# Exploring a minibinder for Lactobacillus 5-formyltetrahydrofolate cyclo-ligase

Target sequence: MLIMKKKELRQRQIHRLQEFAKKDRKVEEDILLQNKFLANSLLEGVKTIGVTCPLNFEIDNQIIIEQARREGIKTYLAKSYPDKRMDFVYFDEQTQLKKSNFGILEVANPIEINNQLDLLLVPGLAFSKASHDRLGFGGGYYDRFLAEHNCKTVSLVNSVMLFDTPAWPIEETDRQVGELIALTK

Starting binder: MVFRLTPRQERVIERMAARYGDRRAALRRLARRMGIDYDDLDADAREILRGLVKLMFEYYDRRRRR

Every structure and binding effect here is a computer prediction, not a measurement.

## Phe3 to His and Leu52 to Arg

What happens with histidine in the binder's opening loop and arginine in helix 3?

Prediction: The candidate is predicted to bind far worse than the starting design, which remains the incumbent. Binder Phe3 rests against target Ile63 and Glu66, and binder Leu52 against target Asn35. More polar side chains may spoil this packing, but no reliable bound structure emerges to show it.

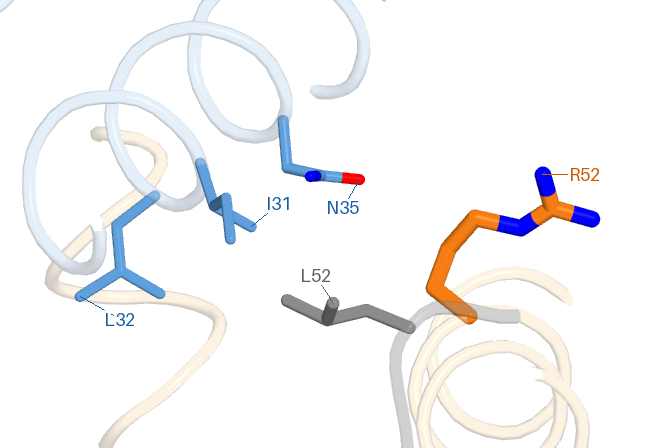
Leu52 to Arg, overlaid on the incumbent near target Ile31, Leu32 and Asn35, with the old side chain gray, the new one orange and target residues blue. Only one of the repeated predictions is pictured each time, with dashes for its possible hydrogen bonds; the description keeps to bonds found in a majority of the models.

## Met16 to Lys and Arg19 to Lys

How do two lysines fare in helix 1?

Prediction: Predicted affinity is much lower, and the candidate's placement is uncertain. In the incumbent, Met16 lies against target Glu28 and Leu32, while binder Arg19 forms a salt bridge with that glutamate. Lysine offers a complementary charge, but may be a poor substitute for methionine's nonpolar surface.

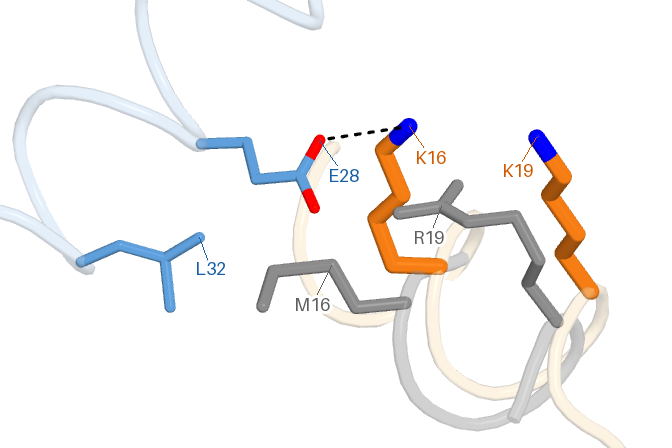
Met16 to Lys and Arg19 to Lys beside target Glu28 and Leu32.

## Met16 to Trp and Met34 to Gln

What if helix 1 takes a tryptophan and helix 2 a glutamine?

Prediction: The pair is predicted to destabilize the complex greatly. Both binder methionines touch target Leu32, and Met34 also meets target Lys36. With no dependable model of the new contacts, tryptophan's bulk and glutamine's polarity are both plausible causes.

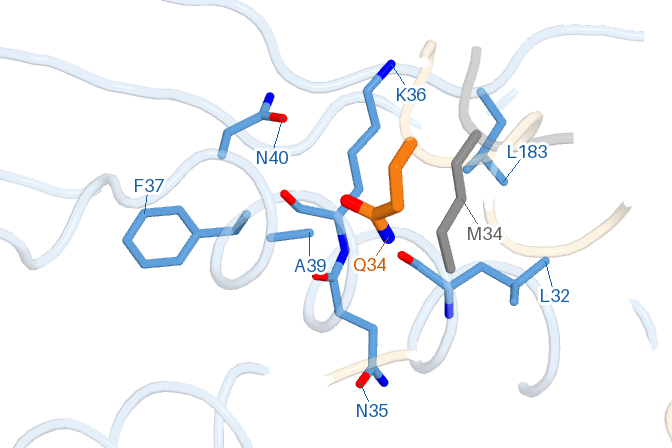
Met34 to Gln, overlaid on the incumbent near target Leu32, Asn35 and Lys36.

## Met1 to Thr and Arg15 to Tyr

What comes of threonine at the binder's tip and tyrosine in helix 1?

Prediction: This candidate is predicted to bind much worse and cannot be placed reliably. Binder Met1 only grazes the target, whereas binder Arg15 forms a salt bridge with target Asp24. Neutral tyrosine cannot supply that charge pairing, making it the likelier cause.

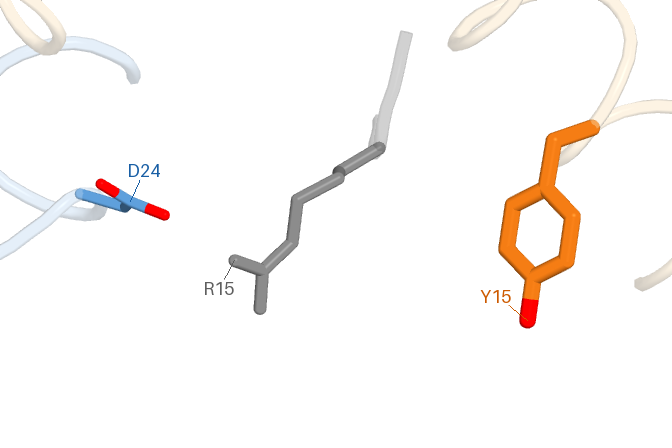
Arg15 to Tyr, overlaid on the incumbent near target Asp24.

## Ile36 to Trp and Ile48 to Val

What if one isoleucine grows, in the loop after helix 2, while another shrinks in helix 3?

Prediction: Predicted affinity is much higher, and the candidate becomes the incumbent. Binder Ile36 hardly reaches target Lys36 and Ala39, but tryptophan's broad ring lies against both, plus Asn40. Binder Val48 keeps isoleucine's contacts with target Asn35, Leu38 and Ala39. The added packing could explain the gain, though neither replacement is tested alone.

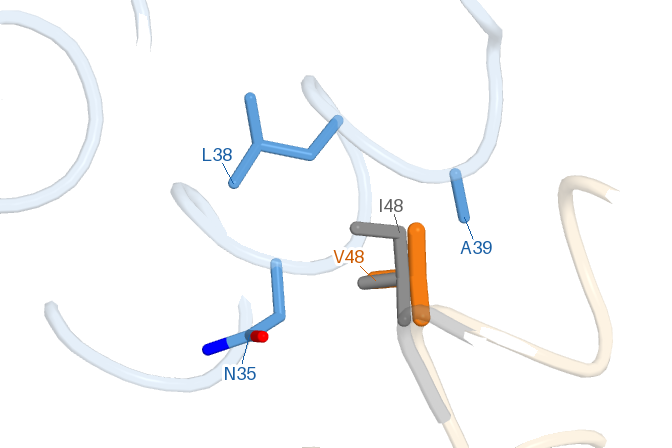
Ile48 to Val beside target Asn35, Leu38 and Ala39.

## Arg4 to Asn and Met34 to Tyr

How does the binder respond to asparagine in its opening loop and tyrosine in helix 2?

Prediction: It is predicted to bind far worse than the new incumbent. Binder Arg4 merely brushes target Glu66, while binder Met34 nestles among target Leu32, Asn35 and Lys36. A rigid ring may fit there less easily than flexible methionine, although the new arrangement is unresolved.

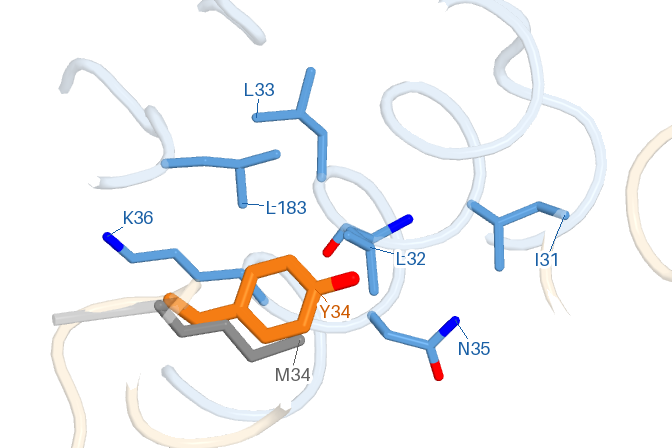
Met34 to Tyr, overlaid on the incumbent near target Leu32, Asn35 and Lys36.

## Ile13 to Leu and Met34 to Tyr

What if the same tyrosine comes with leucine in helix 1?

Prediction: The replacements are predicted to destabilize the complex severely, leaving no trustworthy bound structure. Binder Ile13 makes a hydrophobic contact with target Ile31, and leucine has similar chemistry with different branching. Suspicion falls on the recurring tyrosine, without clearing leucine.

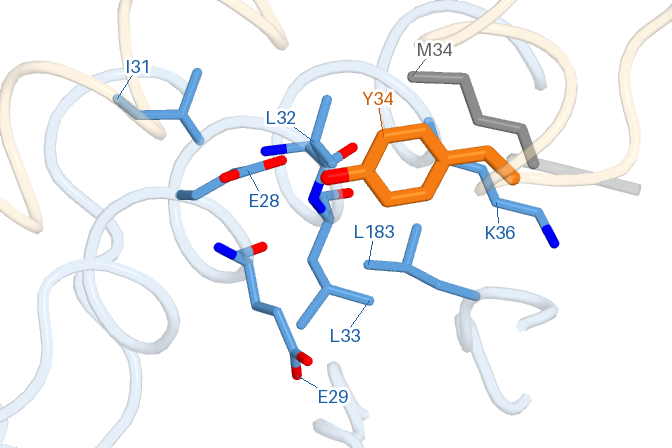
Met34 to Tyr, overlaid on the incumbent near target Ile31, Leu32 and Lys36.

## Arg8 to Lys and Arg15 to Lys

What does exchanging two helix 1 arginines for lysines do?

Prediction: Predicted affinity is lower, so the incumbent stays. Binder Lys15 preserves the salt bridge to target Asp24. Binder Lys8 still touches target Val27 but loses arginine's hydrogen bonds to the backbone of target Ala21, Lys22 and Lys23. Arginine's forked tip can reach several acceptors at once, which may matter more here than charge alone.

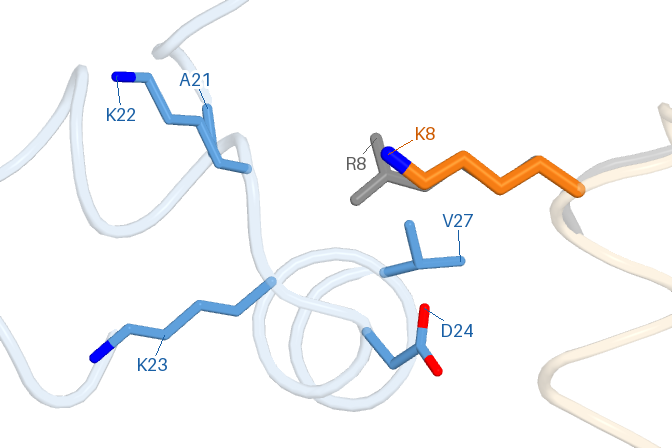
Arg8 to Lys beside target Ala21, Lys22, Lys23, Asp24 and Val27.

## Arg33 to Gly and Met34 to Ala

How do two small residues fare in helix 2?

Prediction: The candidate is predicted to bind much worse, with no clear position on the target. Binder Arg33 forms a salt bridge with target Glu29 and hydrogen bonds with target Thr184. Trimming it and its neighbor removes a charge and packing surface, and glycine may also loosen the helix.

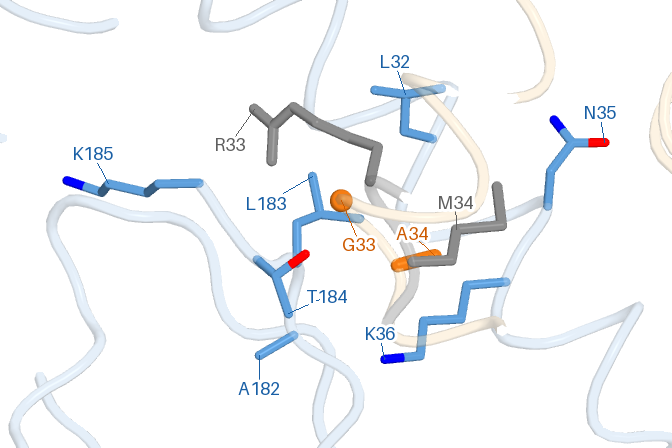
Arg33 to Gly and Met34 to Ala, overlaid on the incumbent near target Leu32, Lys36 and Thr184.

## Val2 to Ile and Met34 to Asp

What about isoleucine in the opening loop and aspartate in helix 2?

Prediction: Predicted affinity is far lower. Binder Val2 only skims target Glu66 in this incumbent. The new contacts are uncertain, but short, charged aspartate seems ill suited to replace methionine against target Leu32, even with target Lys36 nearby.

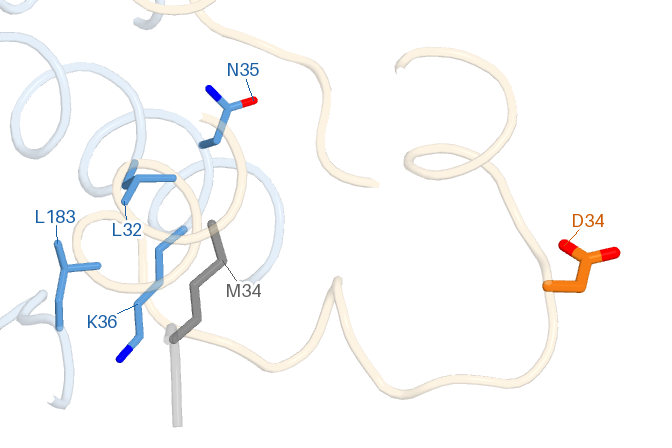
Met34 to Asp, overlaid on the incumbent near target Leu32, Asn35 and Lys36.

## Arg33 to Lys and Ala45 to Pro

What follows from lysine in helix 2 and proline in helix 3?

Prediction: Together they are predicted to destabilize the complex greatly, and the binder sits differently. Its Lys33 loses arginine's links to target Glu29 and Thr184 while staying near the like charge of target Arg25. Binder Pro45 lacks alanine's steady contact with target Ala39. Either replacement could drive the shift.

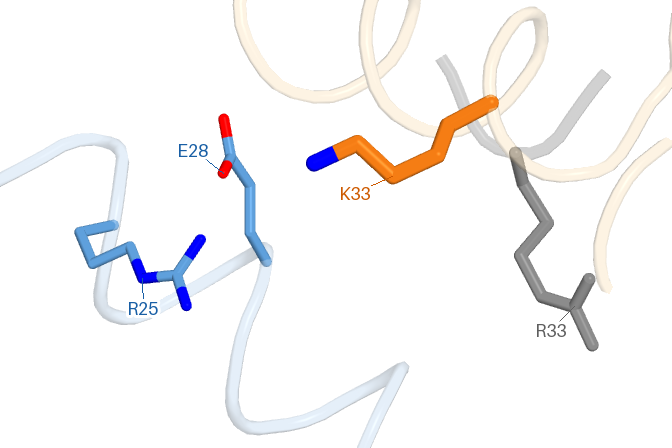
Arg33 to Lys near target Arg25 and Glu28, with the incumbent overlaid on the candidate.

## Phe3 to Glu and Met16 to Phe

What if the opening loop takes a glutamate and helix 1 a phenylalanine?

Prediction: The result is predicted to bind far worse. Binder Glu3 gives up the ring's packing against target Ile63 and Glu66, and the latter may repel it. Binder Phe16 still meets target Glu28 but loses Leu32. New contacts from binder Met1 to target Arg70 and binder Val2 to target Ile63 apparently do not compensate.

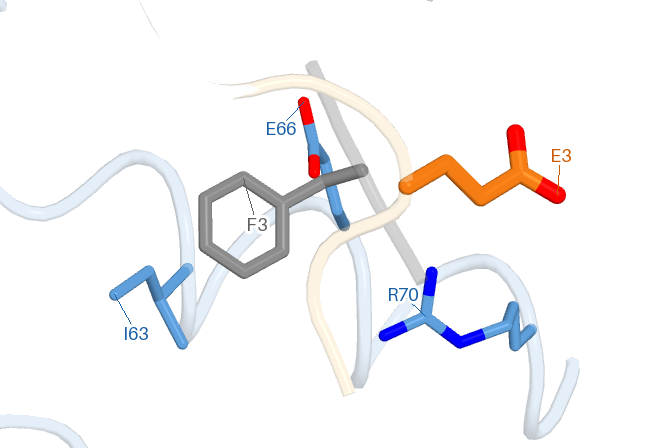
Phe3 to Glu beside target Ile63, Glu66 and Arg70.

## Arg4 to Asn and Leu30 to Val

How does asparagine in the opening loop fare alongside valine in helix 2?

Prediction: This pair is predicted to stabilize the complex, and both replacements enter the incumbent. Binder Asn4, like arginine, scarcely touches target Glu66. Binder Val30 settles against target Leu32, which the larger leucine only grazes, and binder Arg33 now packs there too. A snugger fit may be responsible, though the two replacements' effects cannot be separated.

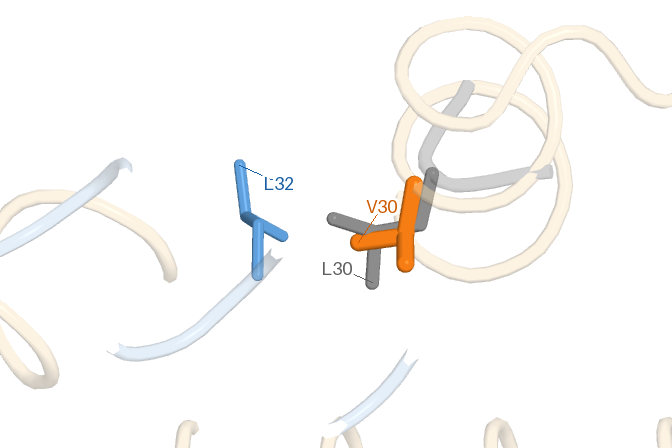
Leu30 to Val beside target Leu32.

## Arg33 to Ile and Met34 to Tyr

What do adjacent isoleucine and tyrosine do in helix 2?

Prediction: Predicted affinity is much lower, and no convincing complex emerges. The incumbent's Arg33 now pairs with target Glu28, a salt bridge isoleucine cannot make. That loss may add to a poor fit for tyrosine.

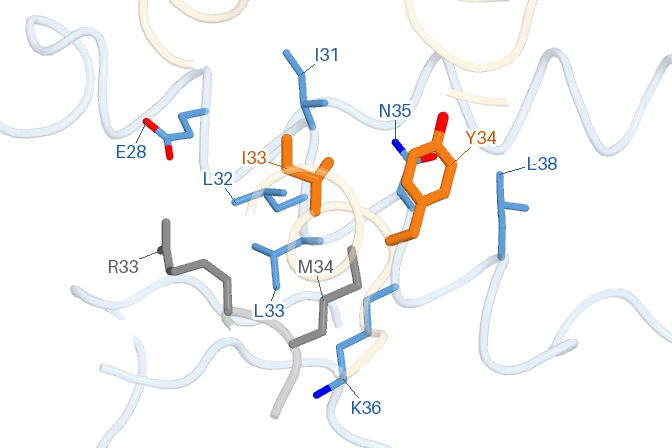
Arg33 to Ile and Met34 to Tyr, overlaid on the incumbent near target Glu28, Leu32 and Lys36.

## Arg8 to Lys and Met34 to Tyr

What happens when lysine in helix 1 accompanies that tyrosine?

Prediction: The candidate is predicted to bind far worse. Binder Lys8 loses arginine's hydrogen bonds to the target backbone and its salt bridge to target Asp24. Binder Tyr34 keeps target Leu32 but trades Asn35 and Lys36 for Arg25, Glu28 and Glu29, hydrogen bonding to Glu28. Binder Phe3, Arg33 and Ala45 also lose contacts, suggesting a wider disturbance.

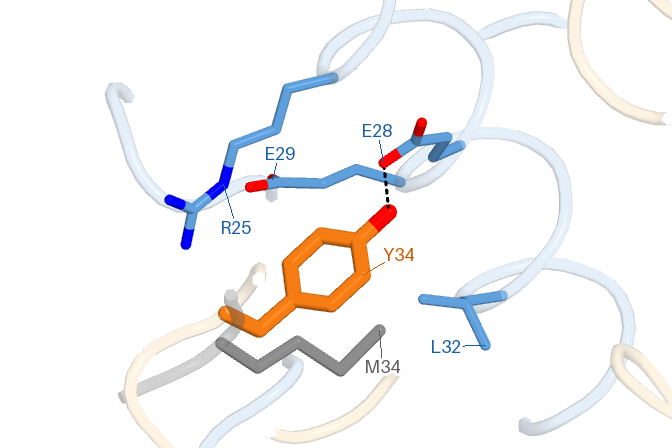
Met34 to Tyr near target Arg25, Glu28, Glu29 and Leu32, with the incumbent overlaid on the candidate.

## Arg4 to Asn, Leu30 to Val, Ile36 to Trp and Ile48 to Val

The best design carries these four replacements and is predicted to bind far better than the start, with a confidently modelled interface.

Final binder: MVFNLTPRQERVIERMAARYGDRRAALRRVARRMGWDYDDLDADAREVLRGLVKLMFEYYDRRRRR

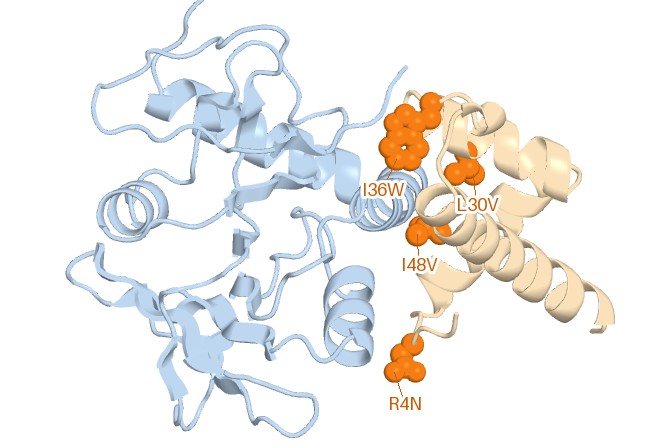
The final complex, with the target pale blue, the binder pale orange and the replaced side chains as orange spheres.

## What this target wants

The predictions favor nonpolar packing along the target helix from Ile31 to Ala39. On the binder, that means Ile13, flexible methionines at 16 and 34, compact Val30, Ala45 and Val48, Leu52, and a broad ring at 36. Binder Phe3 adds aromatic contact with target Ile63 and Glu66.

They also favor binder arginines facing the acidic patch: Arg8 and Arg15 at target Asp24, and Arg19 and Arg33 at target Glu28. Arg8 additionally hydrogen bonds to the target backbone, which lysine fails to reproduce, while the backbone of binder helix 2 engages target Thr184.

The predictions discourage replacing those arginines, putting a polar residue at binder position 3, or disturbing either interface methionine. Every candidate that replaces binder Met34 has far lower predicted affinity. Because all replacements come in pairs, these preferences for individual positions remain inferences.